A tryptophan on a loop near the target's C-terminus marked this site, with several side chains of the starting antibody's heavy chain gathered around it. The target was a cysteine-rich small domain-containing protein from Pseudomonadota, possibly just one domain of it, and the binder was an antibody Fv. All structures and outcomes here were predicted computationally, and none was tested by experiment.

Target: MEPKDSTANEAFKGFTNSECPFYPCHQGVKRAFNCLFCYCPLNAYDCPGPYKAFTSKNGVRRKDCSACTLPHDGHTQSWAFIQKWLAQPVPWDGGEQTRPWPRESDEPTE

Starting design: VH: EVQLVQSGAEVKKPGSSVKVSCKASGGSFDFYGISWVRQAPGQGLEWMGVILPILGRTDYAQKFQGRVTITADESTSTAYMELSSLRSEDTAVYYCARPLKRYSREELNYWGQGTLVTVSS VL: NFMLTQPHSVSESPGKTVTISCTRSSGSIGSNNVQWYQQRPGSAPTTVIYRNDKRMSGVPDRFSGSIDSSSNSASLTISGLKTEDEADYYCQSYDDSTHELVFGGGTKLTVL

Folding the sequences together gives this model.
């Protein structure tokens, strides 16, 4: 999918809604908070994020992604990650994430 | 078919640095953790650290923290390990290794052929 | 953190069965998967068992892995020993507290 009329405008990669009643809904985001992925597009897929699996009242396996910052950490950065991961999607099997990768360090990025 | 091909042997002086490369084949390079493991002559295996390229994330063994840097170049499907402030006890064969499962960091399924680094005065 | 302890060496005759142990010093052996690596003299390691009991592609059925909670150990069992099985064998697990891979000290298997 390509932008129609602009190569200089990257606003489609994210936005920050600082007036959201839940903002910031995830702790540890180091870059501009990306609200574009409030509902993470990887939810139904195998993903590297630190989630906890649980069973809902209706017997559905779901991910609690409250500790995950991957879809929110920077507009350009999280967009690029999501696009690349979705190029090779694998359905989630309902299993636990047993060895999540740690969050990015507090050291400056650049 | 997954193959890990490493750069050739090196002879280094104490106090210098070495950078070993590991080129992966078989596609999907970014999705797999690449670990580095060393083995001194007559000794066992020792884990040094890992990179997961798609996240740009690394972890290092405490023993090597501050001396080891692991990087990756997605465009060439190549991981690198650089060890600085070399000492004679850093003489070892250095291996890269990769899991079977995406983003896994607990098992090593594919191994490079190894790179001998000799540190002598 | 923990250590994995292996016997320094084991030996057995062709056709027989050998078991190489890997004992975890603290915490449960069942907390994390155990891998087994084979290294013939002068060669890179190869993986024979991963995730406790799964054989790597091309590894014969006579290689098997198991976990014993009561002794807090993992075992590599090689039945029908062949001279080509003569190698060093390493167990390995993951340490949650350090985020490091921990190797056992290695076991030299001699086939007499």

Numbering runs sequentially along each chain, without an antibody scheme. The tryptophan was target Trp101, and the site also included a helical face (Phe81, Lys84, Trp85) and a loop bearing Asp46, Cys47 and Pro48. Each trial was made from and compared with the best design so far, called the reference.

## Trial 1: Heavy-chain Ile54

Glutamine went in place of heavy-chain Ile54, a CDR-H2 residue that rested against target Lys84 and Trp85. The variant ranked worse and could not be placed on the target with confidence. A polar amide was probably a poor partner for the indole ring and the lysine's hydrocarbon stem.

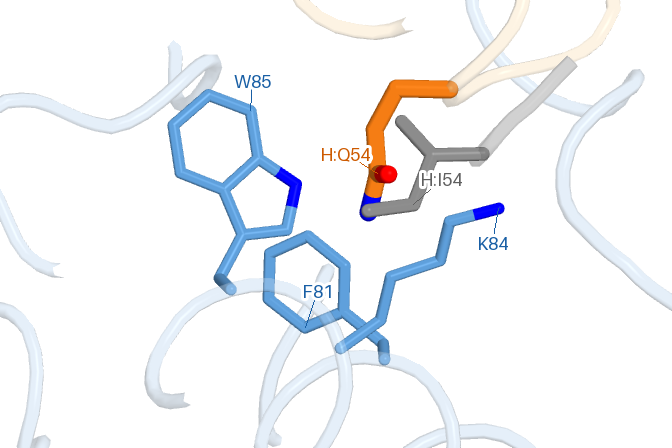
Glutamine (orange) in place of heavy-chain Ile54 (gray), with target Phe81, Lys84 and Trp85 in blue. Only one of the repeated predictions is pictured each time, with dashes for its possible hydrogen bonds; a bond that most other predictions lack is treated as absent in the text.

## Trial 2: Heavy-chain Leu55 and Arg102

This trial put tryptophan in place of heavy-chain Leu55 and valine in place of heavy-chain Arg102. The leucine, in CDR-H2, sat among target Pro48, Leu70, Phe81 and Trp101. The arginine, in CDR-H3, formed a salt bridge with target Asp46, lay against Trp85 and Val90, and hydrogen-bonded to the Gln88 backbone.

The pair was predicted to bind far worse, and no reliable complex emerged. Tryptophan may have crowded the hydrophobic cluster, and valine could not supply the salt bridge, but the two effects were not separated.

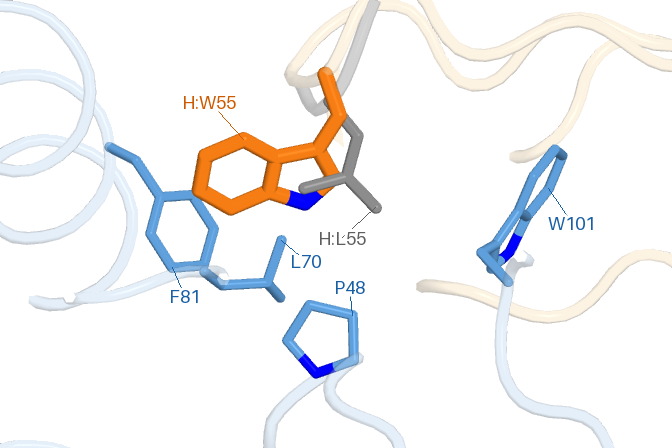
Tryptophan in place of heavy-chain Leu55, overlaid on the reference pose with target Pro48, Leu70, Phe81 and Trp101.

## Trial 3: CDR-H1 and light-chain Tyr94

The mutations were glutamine in place of heavy-chain Ser28, tryptophan in place of heavy-chain Asp30 and glutamate in place of light-chain Tyr94. The serine had hydrogen-bonded to target Gln88, the aspartate had paired with target Lys84, and the CDR-L3 tyrosine had leaned on target Arg99.

This combination underperformed in silico. Its placement was uncertain, so no contacts explained the result, though giving up the charge pair with target Lys84 may have contributed.

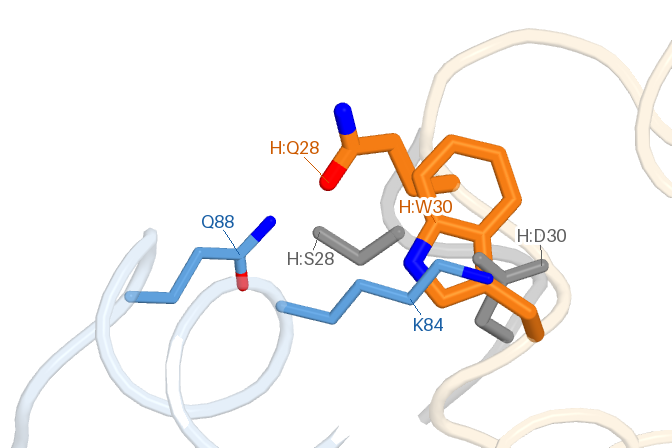
Tryptophan in place of heavy-chain Asp30 and glutamine in place of heavy-chain Ser28, with target Lys84 and Gln88.

## Trial 4: Heavy-chain Tyr103

Lysine was tried in place of heavy-chain Tyr103 in CDR-H3. The tyrosine touched target Asp46, Cys47, Pro48, Trp85 and Gln97 and hydrogen-bonded to Asp46 and the Cys47 backbone, while its own backbone bonded to target Trp101.

The variant ranked better and became the reference. Lysine formed a salt bridge with target Asp46 and a hydrogen bond to Gln97, keeping the bonds to Cys47 and Trp101 and the packing against Pro48 and Trp85. Its long stem apparently stood in for the ring while delivering a positive charge to the aspartate.

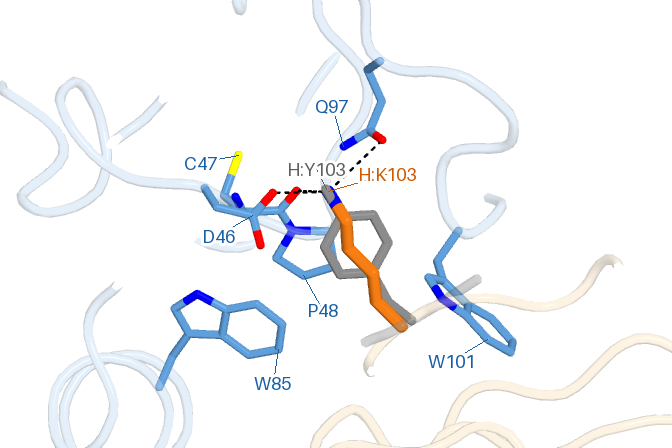
Lysine in place of heavy-chain Tyr103, with target Asp46, Cys47, Pro48, Trp85, Gln97 and Trp101.

## Trial 5: Heavy-chain Arg57 and Lys103

Phenylalanine went in place of heavy-chain Arg57, which lay on target Trp101 and Pro102 from CDR-H2, and valine in place of heavy-chain Lys103, the new partner of target Asp46. The result was a poorer predicted binder.

Phenylalanine kept the arginine's contacts and added target Leu70, but valine retained only the packing on target Trp85 and the backbone bond to Trp101. Heavy-chain Leu55 also left target Trp101, while light-chain Asn32 gained a hydrogen bond to target Arg99. The short, nonpolar valine seemed the likelier cause, although it was not tested alone.

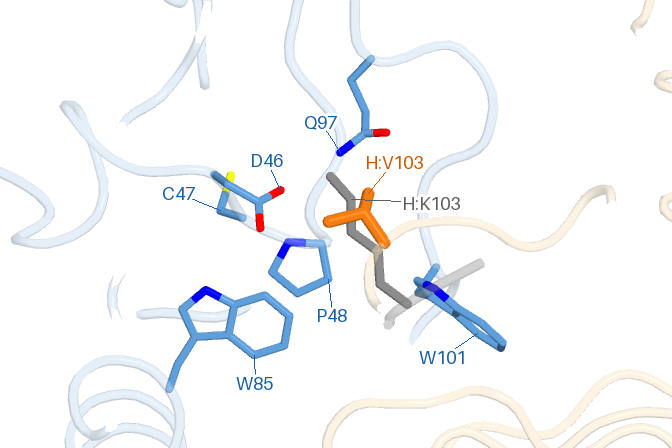
Valine in place of heavy-chain Lys103, with target Asp46, Cys47, Pro48, Trp85, Gln97 and Trp101.

## Trial 6: Heavy-chain Leu55 and Arg102 revisited

Here asparagine stood in place of heavy-chain Leu55, which touched target Leu70, Phe81 and Trp101, and tyrosine in place of heavy-chain Arg102, which engaged target Asp46, Trp85 and Gln88. The design ranked far worse, with no trustworthy pose. A polar group in the hydrophobic cluster, the loss of the arginine's charge, or both could have been responsible.

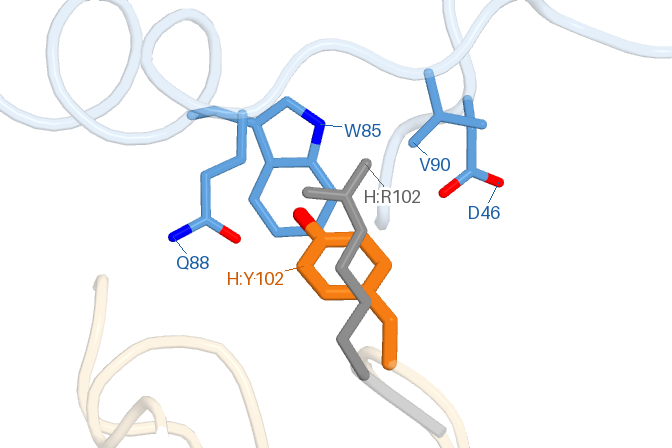
Tyrosine in place of heavy-chain Arg102, overlaid on the reference pose with target Asp46, Trp85, Gln88 and Val90.

## Trial 7: Heavy-chain Ile54 and light-chain Ser31

Leucine in place of heavy-chain Ile54 was paired with alanine in place of light-chain Ser31. The isoleucine covered target Phe81, Lys84 and Trp85, whereas the CDR-L1 serine only grazed target Arg99.

The variant was predicted to bind worse. Both new residues kept the same partners, and heavy-chain Asp59 gained contact with target Arg103, so the contacts did not explain the decline. The helix may have suited isoleucine's shape better.

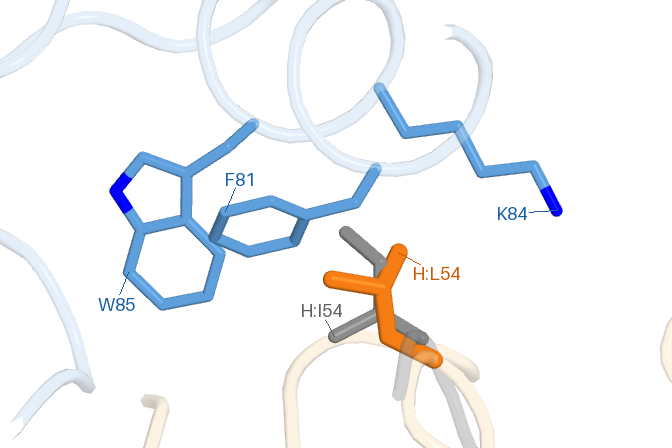
Leucine in place of heavy-chain Ile54, with target Phe81, Lys84 and Trp85.

## Trial 8: Heavy-chain Arg102

The sole mutation was glutamate in place of heavy-chain Arg102, the partner of target Asp46, Trp85 and the Gln88 backbone. It underperformed in silico by a wide margin and gave no dependable pose. Like charges probably repelled where the salt bridge had been. Together with the valine and tyrosine variants, this suggested a need for a long, positive side chain here.

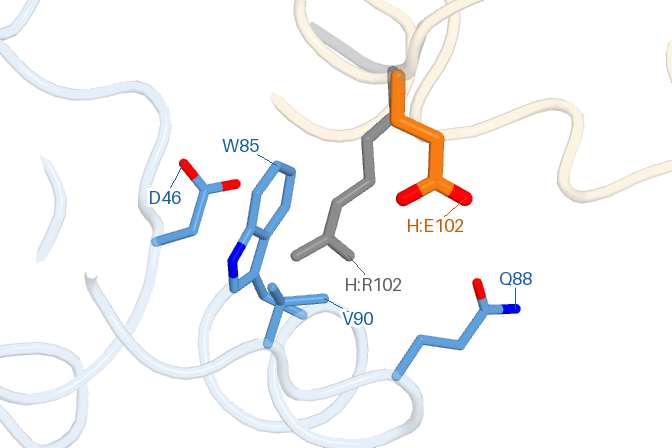
Glutamate in place of heavy-chain Arg102, overlaid on the reference pose with target Asp46, Trp85, Gln88 and Val90.

## Trial 9: Heavy-chain Phe31 and light-chain Asn32

Glutamine went in place of heavy-chain Phe31, a CDR-H1 residue lying on target Trp85 and Gln88, and tyrosine in place of light-chain Asn32, which brushed target Arg99 from CDR-L1. This design ranked worse.

Tyrosine settled against target Arg99, while glutamine traded the ring's packing for a hydrogen bond to the target Lys84 backbone. Heavy-chain Arg102 lost its salt bridge to target Asp46, gaining a bond to the Trp85 backbone and packing on Gln88, and heavy-chain Arg105 lost its bond to the target Pro100 backbone. The gains probably did not repay the lost aromatic contact and charge pair.

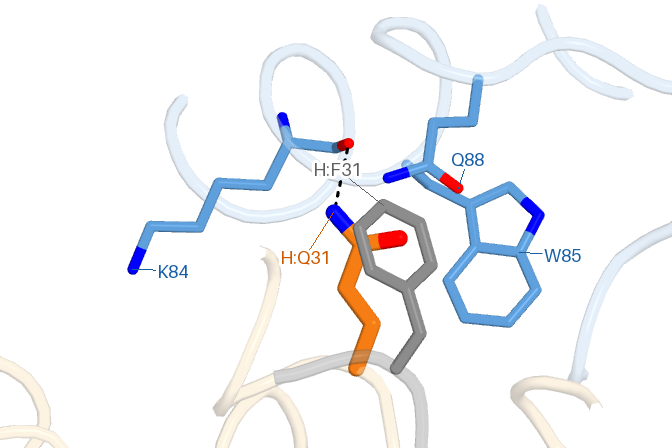
Glutamine in place of heavy-chain Phe31, with target Lys84, Trp85 and Gln88.

## Trial 10: Heavy-chain Arg57 and Thr58

CDR-H2 received tyrosine in place of heavy-chain Arg57, which rested on target Trp101 and Pro102, and serine in place of heavy-chain Thr58, which had no lasting target contact. The pair outperformed the reference in silico, and both mutations were carried forward.

Tyrosine kept the same partners, serine stayed clear of the target, and heavy-chain Asp59 gained contact with target Arg103. An aromatic ring may have suited the tryptophan and proline surface, a benefit that valine could have masked in trial 5. Neither mutation was isolated, however.

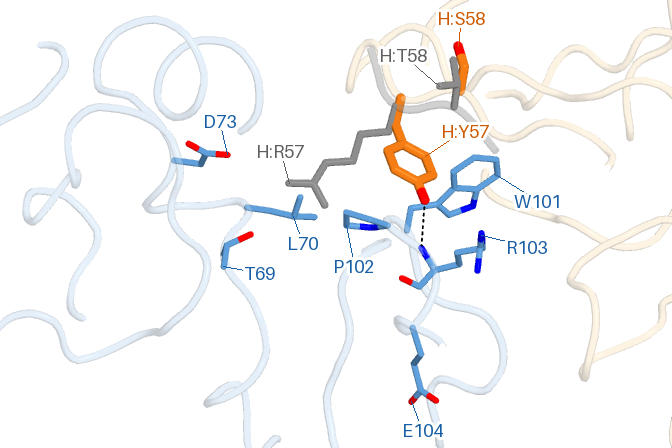
Tyrosine in place of heavy-chain Arg57 and serine in place of heavy-chain Thr58, with target residues including Leu70, Asp73, Trp101, Pro102 and Arg103.

## Trial 11: Heavy-chain Arg105 and light-chain Met56

This trial put tyrosine in place of heavy-chain Arg105, which touched target Arg99 and Trp101 from CDR-H3, and proline in place of light-chain Met56, a CDR-L2 residue without a steady target partner. A far poorer predicted binder resulted.

The pose shifted, and tyrosine touched target Pro100 instead. Heavy-chain Ser28 and Phe31 lost target Gln88 and heavy-chain Val50 lost target Trp101, although heavy-chain Arg102 gained a bond to the target Trp85 backbone. The replaced arginine may have helped seat the antibody, but an indirect effect of proline remained possible.

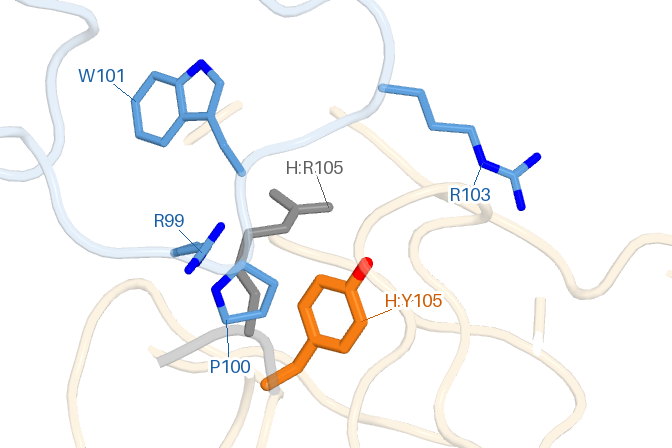
Tyrosine in place of heavy-chain Arg105, with target Arg99, Pro100, Trp101 and Arg103.

## Trial 12: Heavy-chain Lys103

Phenylalanine was tried in place of heavy-chain Lys103, whose side chain bonded to target Asp46, Gln97 and the Cys47 backbone. The variant was predicted to bind worse. The ring touched target Asp46, Cys47, Pro48, Trp85 and Trp101, and the backbone bond to Trp101 survived, but the side-chain bonds vanished. Filling this space without a hydrogen-bond donor was apparently not enough.

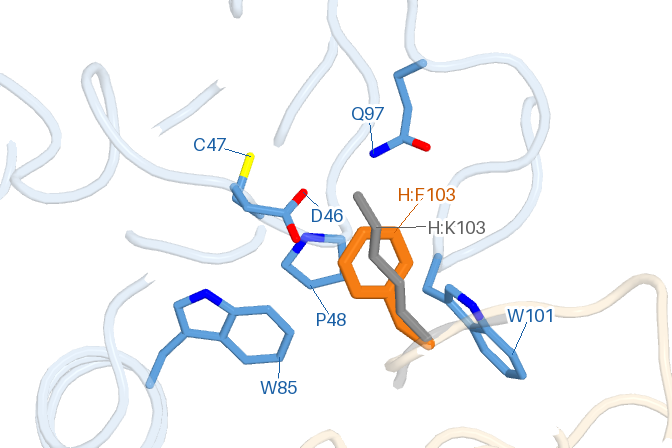
Phenylalanine in place of heavy-chain Lys103, with target Asp46, Cys47, Pro48, Trp85, Gln97 and Trp101.

## Trial 13: CDR-H3 and light-chain His99

The mutations were proline in place of heavy-chain Lys101, tyrosine in place of heavy-chain Lys103 and asparagine in place of light-chain His99. The first lysine had no persistent target contact, the second paired with target Asp46, and the CDR-L3 histidine lay against target Arg103.

The combination ranked better and became the reference. Tyrosine hydrogen-bonded to target Asp46 and the Cys47 backbone as at the start, and also packed against Arg99 and Trp101. Proline skimmed target Arg99, and asparagine kept target Arg103 while bonding to Ser105. The pose shifted, bringing the heavy-chain Gly56 backbone into hydrogen bonding with target Thr109, and heavy-chain Tyr57 with target Asp73. Heavy-chain Asp59 lost its salt bridge and packing with target Arg103, and heavy-chain Arg105 left target Arg99.

Since lysine had outranked tyrosine in trial 4, the gain probably depended on the altered surroundings, perhaps a stiffer CDR-H3 or the new hold on the target's tail.

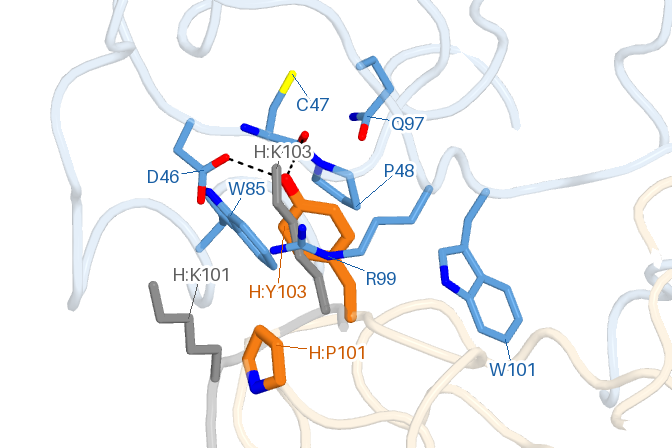
Tyrosine in place of heavy-chain Lys103 and proline in place of heavy-chain Lys101, with target residues including Asp46, Cys47, Trp85, Arg99 and Trp101.

## Trial 14: Heavy-chain Ile54, Leu100 and Arg105

The heavy chain received leucine in place of Ile54, glutamate in place of Leu100 and tyrosine in place of Arg105. The isoleucine covered target Phe81, Lys84 and Trp85, and the CDR-H3 leucine had no regular target partner. The arginine touched target Trp101 and Arg103 and formed a salt bridge with Asp106.

The variant ranked far worse and adopted a different pose. The new leucine touched target Pro48 and bonded through its backbone to Trp85, glutamate lay along target Asp106 to Pro108 near the like-charged Glu104, and tyrosine scarcely reached target Arg31 and Gln77. Losing the arginine was a plausible cause, as in trial 11, but the other mutations may have shared the blame.

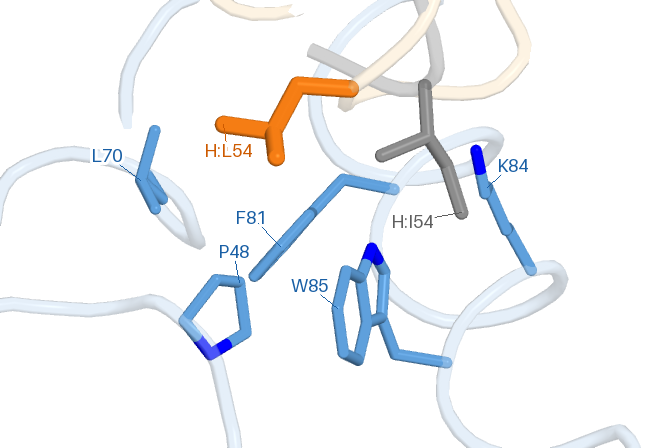
Leucine in place of heavy-chain Ile54, with target Pro48, Leu70, Phe81, Lys84 and Trp85.

## What the predictions favored

The best design came from trial 13 and ranked far better than the start, with a confidently modelled interface. It differed by heavy-chain Tyr57, Ser58 and Pro101 and light-chain Asn99, heavy-chain position 103 having returned to tyrosine.

Final design: VH: EVQLVQSGAEVKKPGSSVKVSCKASGGSFDFYGISWVRQAPGQGLEWMGVILPILGYSDYAQKFQGRVTITADESTSTAYMELSSLRSEDTAVYYCARPLPRYSREELNYWGQGTLVTVSS VL: NFMLTQPHSVSESPGKTVTISCTRSSGSIGSNNVQWYQQRPGSAPTTVIYRNDKRMSGVPDRFSGSIDSSSNSASLTISGLKTEDEADYYCQSYDDSTNELVFGGGTKLTVL

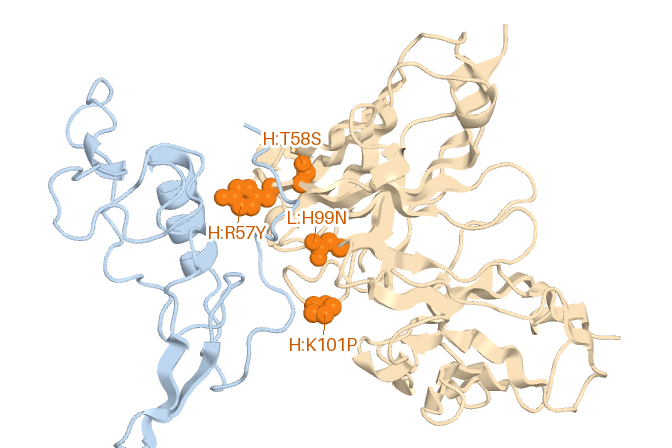
The whole final complex, with the target pale blue, the binder pale orange and side chains that differ from the start as orange spheres.

The predictions favored a CDR-H3 that met target Asp46 with long, hydrogen-bond-donating side chains: arginine at heavy-chain 102 and, depending on context, lysine or tyrosine at 103. Heavy-chain Arg105 added packing on target Trp101 and a salt bridge to Asp106.

They also favored hydrophobic cover for the target's helix and Trp101, supplied by heavy-chain Phe31, Ile54 and Leu55 and the unvaried Val50 and Leu52. Heavy-chain Tyr57 offered a ring for target Trp101 and Pro102 and a hydrogen bond for Asp73, while the neighboring backbone and light-chain Asn99 bonded to the target's tail.

The clearest things to avoid, each tested alone, were glutamate at heavy-chain 102, phenylalanine at 103 and glutamine at 54. Replacing heavy-chain Leu55 or Arg105 accompanied large predicted losses, and replacing heavy-chain Phe31 a smaller one, but always alongside other mutations.